Side-chain replacements in a nanobody against a NadR/Ttd14 AAA domain

Target, a NadR/Ttd14 AAA domain-containing protein from a Chloroflexota bacterium: MAPRIYIVGGPGSGKTTLAEALADRFGMAVLHLDEHLDWRGLPGGVRLERDAAGHPSEAMLAARKALLAEHLAREGWIVEGAEPVFIDLVAESSDLIVWCDVPFAMAALRIVRRHIRADLAGTNAFSGYRRLYRFLRSVRQRYARTPEDVGEQWTRAALVAAAERHHSKVVRITGGSPTRSLDAVLGRLSAQLQRR

Starting nanobody, 120 residues: EVQLVESGGGLVQPGGSLRLSCAASGFTISDYVMAWFRQAPGKEREFVAESARSGLIAYGASVVGRFTMSRDDSKNTVYLQMNSLRAEDTAVYYCAAKRRWDGYYAELYWGQGTLVTVSS

Backbone model:
């Protein structure tokens, strides 16, 4: 049985760890949308193609869509991350939507811990206290934004709306250990695949 | 130590072809998104091509149909085959490797670049 799993959540939500665990369990590749054609500025003065509002260009979105379409054509797949224009496409194609919806405080703690670890290891592309603070502030604002604030990569409001549109396929993860999260997903996935 | 070393740049006539290589050491490219960027004098660094961890390739609009990126995980190397070269392709070409985690953590490495000049 080759499941089709869509995993969404903000930074620090545990979505990537869960995606990798599911990939290992099923021997499947993960498409991490937030790695590809990332529209945030890169250190060292590199700037990806962007429109006037700072969003990825039409060419970058088209390229990301092509990568997504090829990945979704597989019998089973995992996609993690949310690009607002693709949320419904991926959700409609999936068997299960895993929504990693953790409180901001938990997300913030995980982000800080990861930032410190990466600094100590010398691997942090975004090293610096000011960068960390600005990032945490931006994440907090994404929890606070209304549906009308749709100019961002993700907002919690956009994920809430998507979960409502696709409610029959959604499992919501609000915290807990990675092992408990994986078990919850596997239990719901088994039931969801039987409906297919 | 992590390194990305580009090679294969040089002078070529319009309509010609050139193949760039980027050899990685200190990490395994199969765990990373690999990419090519270029920077012409006085311009911002422009996206050229990106290879997903799975091997799927995306191209910038200005090079699609003319450039082909590939990766050879066994040699820990990525390539950029540039065909039908034009004067506007003149730039320093940079190899990059990146990985993100949970929407925040990022590793980013750059090569030093290799110059491609397209001139008659």
């Amino acid at each position: 049985m080759a499941p089709r799993i869509y995993i969404v959540g903000g930074p620090g939500s545990g979505k990537t760890t869960l995606a990798e665990a599911l990939a290992d369990r099923f021997g499947m590749a993960v498409l991490h949308l937030d790695e590809h054609l990332d529209w945030r500025g890169l250190p060292g003065g590199v700037r990806l193609e962007r429109d006037a509002a700072g969003h990825p260009s039409e060419a970058m979105l088209a390229a990301r869509k092509a990568l997504l379409a090829e990945h979704l054509a597989r019998e089973g797949w995992i996609v993690e991350g949310a690009e607002p224009v693709f949320i419904d496409l991926v959700a409609e194609s999936s068997d299960l939507i895993v929504w990693c919806d953790v409180p901001f405080a938990m997300a913030a703690l995980r982000i800080v811990r990861r930032h410190i670890r990466a600094d100590l290891a010398g691997t942090n592309a975004f090293s610096g206290y000011r960068r960390l603070y600005r990032f945490l502030r931006s994440v907090r604002q994404r929890y606070a934004r209304t549906p009308e604030d749709v100019g961002e990569q993700w907002t919690r409001a956009a994920l809430v709306a998507a979960a409502e549109r696709h409610h029959s396929k959604v499992v919501r993860i609000t915290g807990g250990s990675p092992t408990r999260s994986l078990d919850a997903v596997l239990g719901r996935l088994s039931a969801q695949l039987q409906r297919r | 130590e992590v390194q990305l070393v580009e090679s294969g740049g040089g002078l070529v006539q319009p309509g010609g072809s050139l193949r760039l290589s980027c050899a990685a050491s200190g990490f395994t490219i199969s765990d990373y998104v690999m990419a090519w960027f270029r920077q012409a004098p006085g311009k911002e660094r422009e996206f050229v091509a990106e290879s997903a961890r799975s091997g799927l390739i995306a191209y910038g609009a200005s090079v699609v149909g003319r450039f082909t990126m590939s990766r050879d995980d066994s040699k820990n190397t990525v390539y950029l085959q540039m065909n039908s070269l034009r004067a506007e392709d003149t730039a320093v070409y940079y190899c990059a490797a990146k990985r993100r985690w949970d929407g925040y953590y990022a590793e980013l490495y750059w090569g030093q670049g290799t110059l491609v000049t397209v001139s008659s």

The site includes the target's Glu35 to Arg47 stretch, a helix carrying Leu67, a glycine-rich loop beside Lys15, and the surface from Ile111 to Phe135. The binder's CDR2 meets Glu35, His36 and Leu67, its framework meets Val46 and Arg47, and CDR3 spans much of the rest. Numbering is sequential along each chain, without an antibody scheme, and replacements are always in the binder. Every structure and binding outcome here is computed, not measured.

1. The first round changes Arg53 to Tyr, Tyr105 to Arg and Tyr109 to Ser. Arg53 forms salt bridges with target Glu20 and Glu35, Tyr105 lies against target Arg114, and Tyr109 grazes target Thr123. Put simply, the variant is predicted to stick much less tightly, and the start remains the working design. No reliable complex emerges. Removing an ion-pairing arginine and placing a positive charge near target Arg114 could both cost binding.

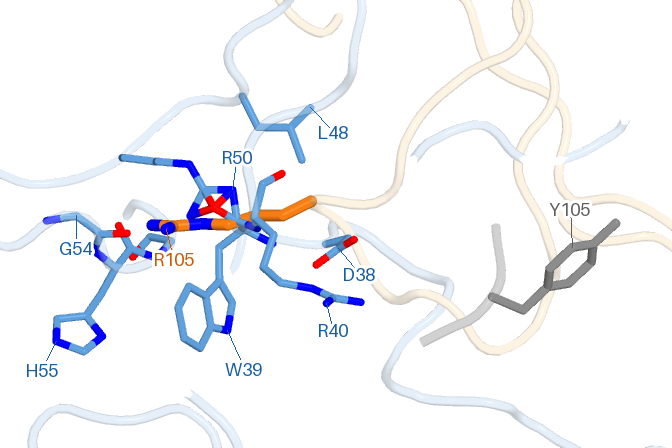
Tyr105 to Arg, overlaid on the earlier pose near target Asp38, Trp39 and Arg40, with the old side chain gray, the new one orange and target residues blue. Throughout, dashed lines are the polar contacts of just the one model drawn; some don't hold up in repeat predictions, and the text doesn't count them.

2. Next come Ser30 to Lys, Ala58 to Leu, Lys98 to Leu and Trp101 to Asp. Ser30 has no steady partner, Ala58 touches target Leu67, Lys98 hydrogen-bonds to the target Glu35 backbone, and Trp101 rests on target Thr16, Thr17, Glu20 and Arg114. The modeled complex suggests tighter binding, and this becomes the working design. Leu58 reaches target Leu37, Ala63 and Leu67, Leu98 meets target Trp39 and Leu42, and Asp101 pairs with target Arg114, while Lys30 stays unengaged. Added hydrophobic contact and a matched charge probably contribute, in unknown shares.

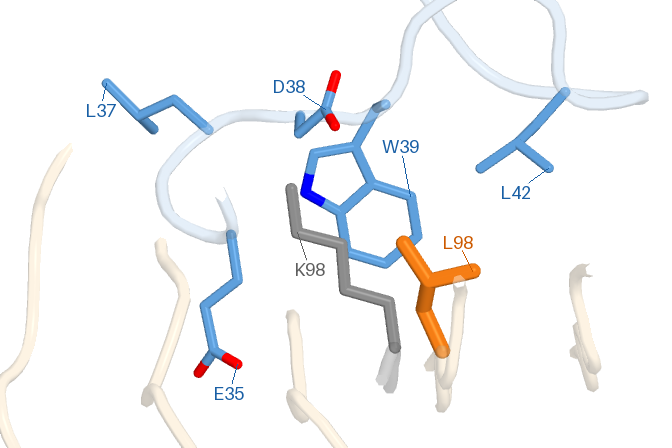
Lys98 to Leu, with target Glu35, Asp38, Trp39 and Leu42.

3. This round tries Ala52 to Leu, Ile57 to Thr and Gly103 to Ser. Ala52 brushes target Glu35 and His36, Ile57 has no lasting contact, and Gly103 skims target Phe126 and Phe135. The replacements have essentially no predicted effect on binding and are not kept. Leu52 reaches target Leu67, Ser103 hydrogen-bonds to the target Gly12 backbone, and Thr57 remains free. Binder Phe47 and Glu50 lose contacts with target Leu37, which may offset the gains.

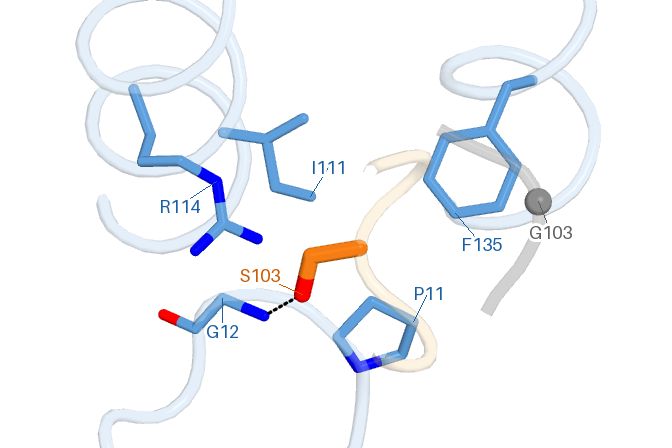
Gly103 to Ser, with the old binder overlaid on the new pose, near target Gly12, Ile111 and Arg114.

4. The replacements are Leu98 to Met, Arg100 to Leu and Leu108 to Arg. Both leucines touch target Trp39 and Leu42, and Arg100 pairs with target Asp38 and hydrogen-bonds to the backbone there and at Arg40. For this binder, the set is predicted to hinder binding severely and is dropped. The pose is too uncertain to read. Leucine cannot reproduce arginine's polar bonds, and Arg108 would bring charge to a hydrophobic patch.

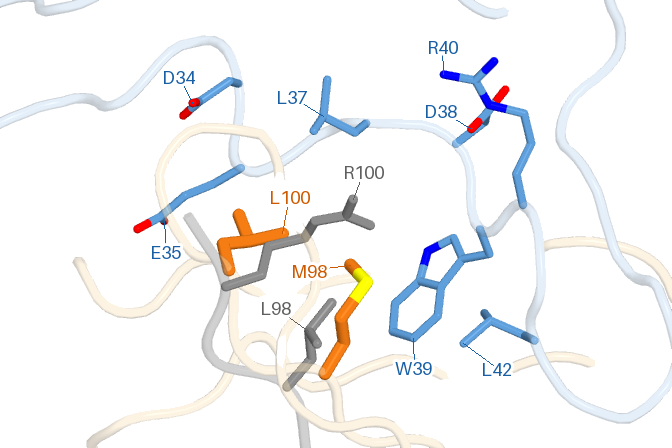
Arg100 to Leu and Leu98 to Met, with target Asp38, Trp39, Arg40 and Leu42.

5. Here the round combines Arg100 to Gln, Asp102 to Leu and Tyr104 to Ile. Arg100 holds target Asp38, Asp102 pairs with target Arg142, and Tyr104 sits among target Ile111, Arg114, His115 and Phe135. The binder with these replacements is a far weaker predicted hit than the working design, which stays. It has no dependable placement, perhaps because two salt bridges and a broad aromatic surface disappear together.

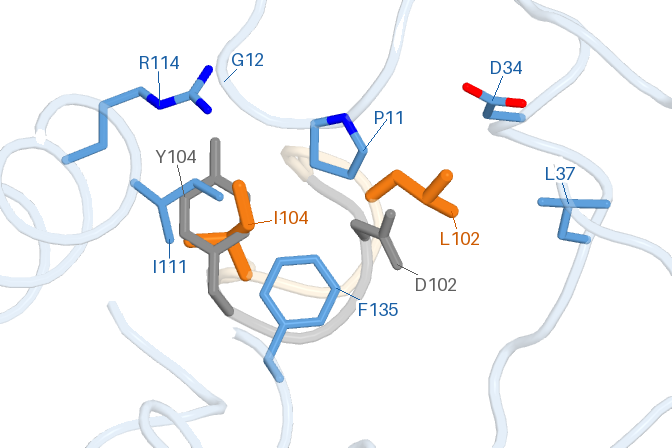
Tyr104 to Ile and Asp102 to Leu, with target Pro11, Ile111, Arg114 and Phe135.

6. The round changes Arg53 to Gly, Leu98 to Tyr, Gly103 to Val and Leu108 to Thr. Arg53 pairs with target Glu35, the leucines share target Trp39 and Leu42, and Gly103 makes only glancing contact. The set is expected to lower affinity sharply and is discarded. The model cannot place the binder with confidence. A lost ion pair and a reshaped hydrophobic patch are plausible causes.

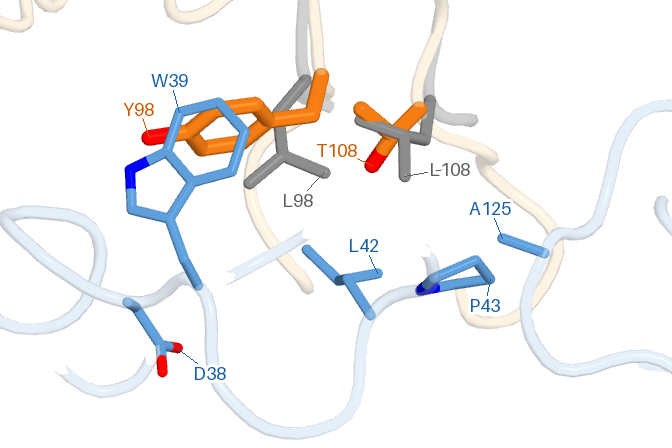
Leu108 to Thr and Leu98 to Tyr, overlaid on the earlier pose near target Trp39, Leu42 and Pro43.

7. Next are Leu98 to Tyr, Gly103 to Glu, Tyr105 to Gln and Ala106 to Leu. Leu98 touches target Trp39 and Leu42, Gly103 skims target Phe135, Tyr105 covers target Arg114 and Ala118, and Ala106 makes backbone hydrogen bonds with target Asn124 and Ala125. Put simply, this binder is predicted to hold much less tightly, and it is set aside. Glu103 gains a salt bridge with target Arg142, and Leu106 reaches target Pro43. However, Tyr98 loses target Trp39, Gln105 hardly engages, and the backbone bonds at 106 vanish, apparently outweighing those gains.

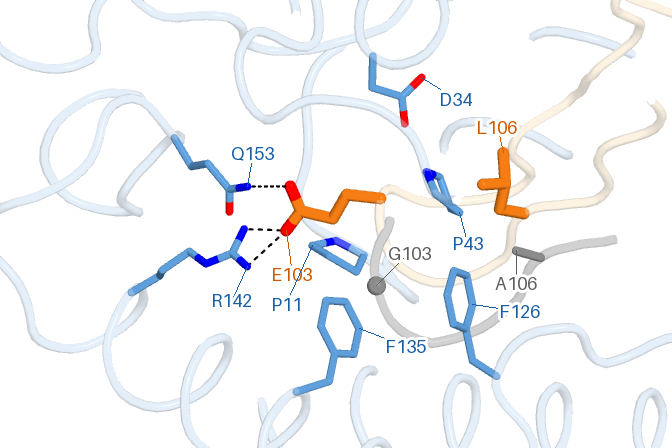
Ala106 to Leu and Gly103 to Glu, with target Pro43, Phe126, Phe135 and Arg142.

8. This round makes Val33 to Thr, Ala52 to Leu and Gly103 to Ser. Val33 rests against target Glu35, while Ala52 brushes target Glu35 and His36 and Gly103 skims target Phe126 and Phe135. The modeled complex suggests much tighter binding, making this the working design. Thr33 hydrogen-bonds to target Glu35 and touches Trp39, Leu52 also meets that glutamate, and Ser103 fits against target Ile111 and Arg114. Binder Phe47 trades target Leu37 for His36, Met60 and a backbone bond with Arg47. Threonine keeps valine's shape while offering the carboxylate a hydroxyl. Round 3, which shares Leu52 and Ser103, points to Thr33 as important, although its additional Thr57 prevents a clean comparison.

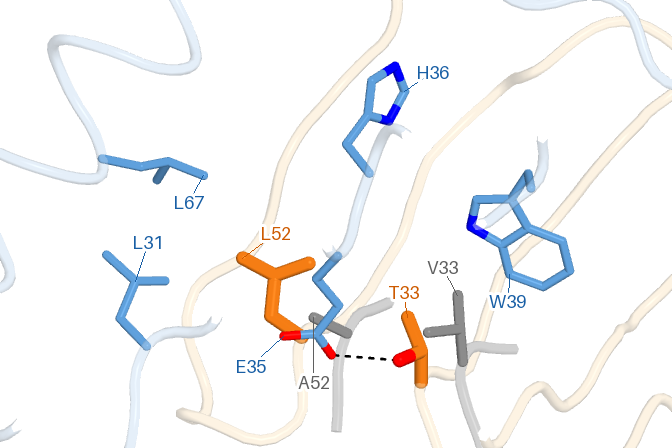
Val33 to Thr and Ala52 to Leu, with target Glu35, His36 and Trp39.

9. The replacements are Leu56 to Phe, Arg100 to Glu, Tyr104 to His and Tyr105 to Asn. Leu56 contacts target Leu67, Glu70 and His71, and Arg100 holds target Asp38. Tyr104 nestles among target His115, Phe126, Arg131, Leu132 and Phe135, while Tyr105 covers target Arg114 and Ala118 and hydrogen-bonds to Thr123. The set greatly weakens predicted binding and is not kept. No trustworthy pose results. Glu100 would likely repel target Asp38, and both tyrosines give way to smaller polar groups.

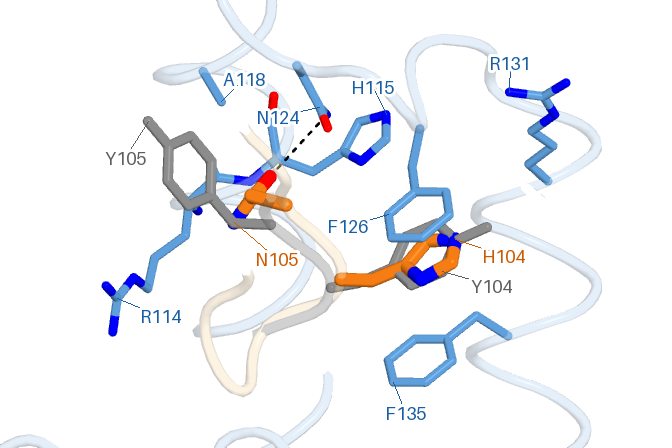
Tyr104 to His and Tyr105 to Asn, with target Arg114, His115, Phe126 and Phe135.

10. Here the round tries Leu52 to Phe, Ser54 to Gly, Leu98 to Tyr and Tyr104 to Phe. Leu52 touches target Glu35, Ser54 target Leu31, and Leu98 target Asp38, Trp39 and Leu42, while Tyr104 fills its largely aromatic pocket. For this binder, the combination is computed to hinder binding strongly and is dropped. Phe104 keeps the pocket contacts, Phe52 turns to target His36 and Leu67, and Gly54 bonds to target Arg74 through its backbone. Tyr98 now reaches target Glu35 and Trp39, both of which binder Thr33 stops resting against, suggesting crowding.

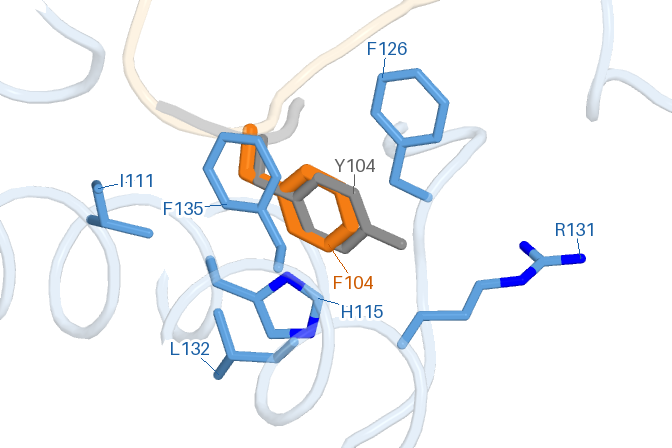
Tyr104 to Phe, with target His115, Phe126, Leu132 and Phe135.

11. The round changes Leu52 to Val, Asp101 to Glu and Ser103 to Gly. Leu52 meets target Glu35, Asp101 pairs with target Arg114, and Ser103 lies against target Ile111 and Arg114. This binder is a much weaker predicted hit, so the working design stands. Val52 still touches target Glu35 and Glu101 keeps the salt bridge, but Gly103 gives up serine's packing for a backbone bond to target Asp34. Binder Thr33 and Phe47 also lose contacts, so even conservative replacements seem able to unsettle the wider fit.

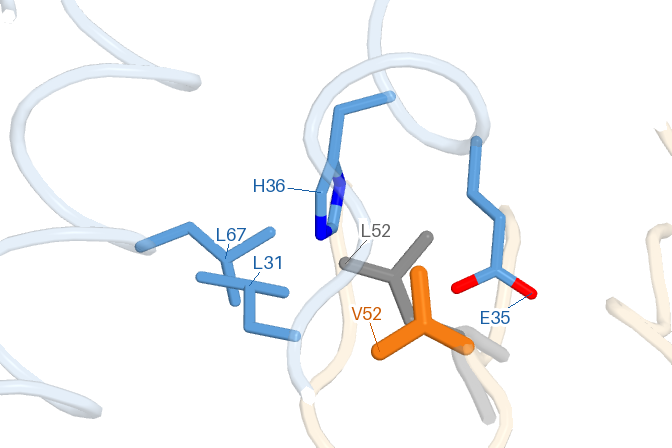
Leu52 to Val, with target Leu31, Glu35, His36 and Leu67.

12. Next come Ile57 to Thr, Leu58 to Arg, Leu98 to Tyr and Arg100 to Tyr. Ile57 grazes target Leu67, Leu58 sits among target His36, Met60, Ala63, Arg64 and Leu67, Leu98 touches target Trp39 and Leu42, and Arg100 holds target Asp38. The replacements are expected to lower affinity greatly and are discarded. The binder shifts, and on the target Arg58 keeps only Leu67, Tyr98 only Leu42 and Tyr100 only Phe126. Arginine probably suits the mostly nonpolar recess around position 58 poorly, and tyrosine cannot form the salt bridge at 100.

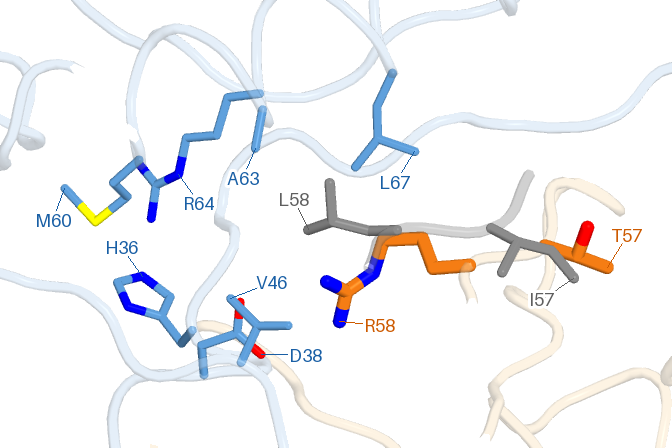
Leu58 to Arg and Ile57 to Thr, with target His36, Met60, Arg64 and Leu67.

13. This round makes Leu52 to Tyr, Arg53 to Lys and Ser54 to Arg. Leu52 touches target Glu35, Arg53 grips it by a salt bridge and a backbone hydrogen bond, and Ser54 meets target Leu31. Put simply, the predicted hold is far looser, and the variant is set aside. Tyr52 moves to target Leu67, Arg54 meets target Ala29, and Lys53 scarcely reaches target Glu35. Keeping the positive charge appears insufficient, at least between two enlarged neighbors.

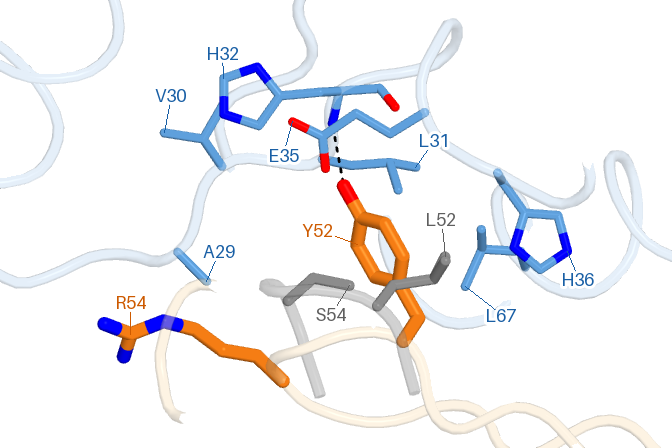
Leu52 to Tyr and Ser54 to Arg, with target Ala29, Leu31, Glu35 and Leu67.

14. The replacements are Ser54 to Ala, Leu98 to Lys, Arg100 to Tyr and Ser103 to Gly. On the target, Ser54 touches Leu31, Leu98 spans Asp38, Trp39 and Leu42, Arg100 bonds to Asp38 and Arg40, and Ser103 meets Ile111 and Arg114. The modeled complex suggests much looser binding, leaving the working design unchanged. Ala54 gains a backbone bond to target Arg74, but Lys98 retains only target Trp39 and Gly103 hardly engages. Tyr100 lies against target Asp34 and Phe126 without arginine's polar bonds, a likely part of the loss.

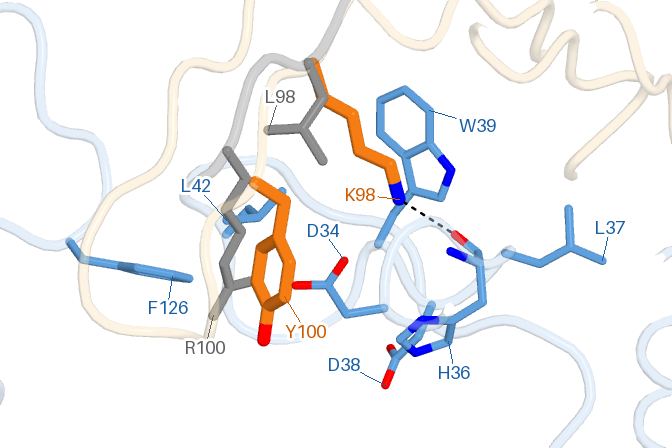
Arg100 to Tyr and Leu98 to Lys, with target Asp34, Asp38, Trp39 and Phe126.

15. Here the round combines Arg53 to Tyr, Asp101 to Ser and Asp102 to Met. The old residues form salt bridges with target Glu35, Arg114 and Lys15, respectively. The set sharply weakens predicted binding and is dropped. The complex cannot be modeled reliably, plausibly because all three ion pairs go at once.

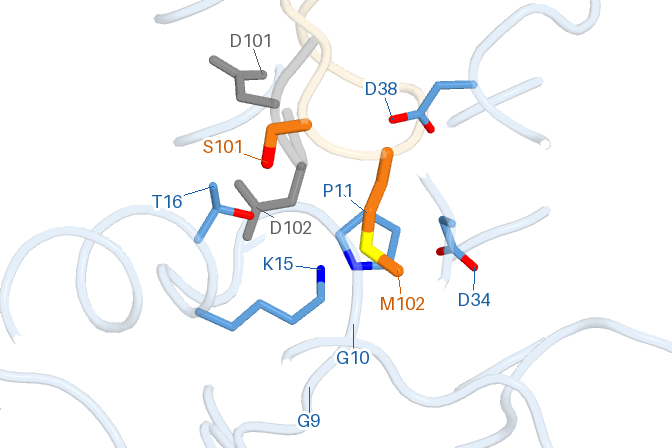
Asp102 to Met and Asp101 to Ser, overlaid on the earlier pose near target Pro11, Lys15 and Thr16.

16. The round changes Leu58 to Ala, Leu98 to Lys, Ser103 to Gly and Tyr105 to Leu. Leu58 fills the recess by target Met60, Leu98 touches target Trp39 and Leu42, Ser103 meets target Ile111, and Tyr105 covers target Arg114 and bonds to Thr123. For this binder, the set is predicted to hinder binding heavily and is not kept. Ala58 reaches only target Leu37 and Leu67, Gly103 makes faint contact, and Leu105 moves to target Leu42. Lys98 hydrogen-bonds to the target backbone at Glu35 and Asp38, which apparently cannot repay the lost packing.

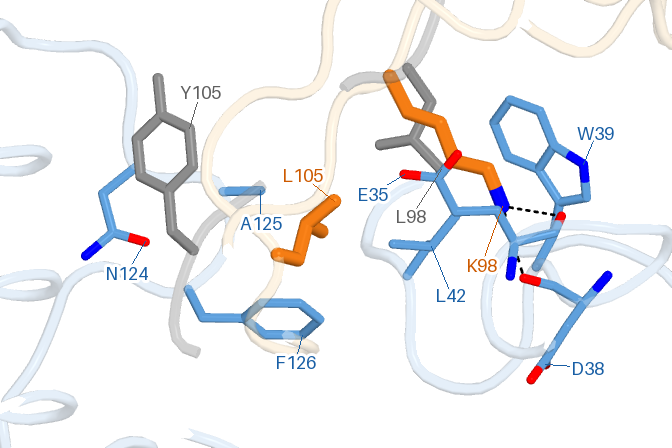
Tyr105 to Leu and Leu98 to Lys, with target Trp39, Leu42, Asn124 and Phe126.

The best design overall comes from round 8, with a confidently modeled interface and far stronger predicted binding than the start. It carries Lys30, Thr33, Leu52, Leu58, Leu98, Asp101 and Ser103.

Final sequence: EVQLVESGGGLVQPGGSLRLSCAASGFTIKDYTMAWFRQAPGKEREFVAESLRSGLILYGASVVGRFTMSRDDSKNTVYLQMNSLRAEDTAVYYCAALRRDDSYYAELYWGQGTLVTVSS

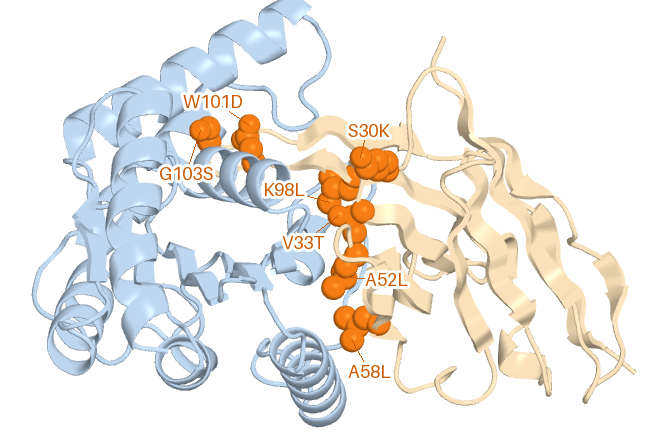
The final complex, target pale blue and binder pale orange, with side chains that differ from the start as orange spheres.

Because every round makes several replacements, the lessons for single positions are inferences. The predictions favor matched charges: binder Arg53 against target Glu35, Arg100 against target Asp38, Asp101 against target Arg114, and Asp102 near target Lys15. They favor leucine at binder position 58, by target Met60 and Leu67, and at 98 and 108, by target Leu42, with 98 also covering Trp39. Binder Tyr104 and Tyr105 supply broad rings for the target's Arg114 to Phe135 surface, and Ala106 bonds to its backbone. Small hydroxyl side chains appear to suit binder positions 33, beside target Glu35, and 103, beside target Ile111. The predictions disfavor sets that remove the ion pairs, put charge at the leucine positions, shrink the tyrosines, or add aromatic bulk at 52 or 98. Preserving the fit around target Glu35, His36 and Trp39 seems to matter more than gaining an isolated contact elsewhere.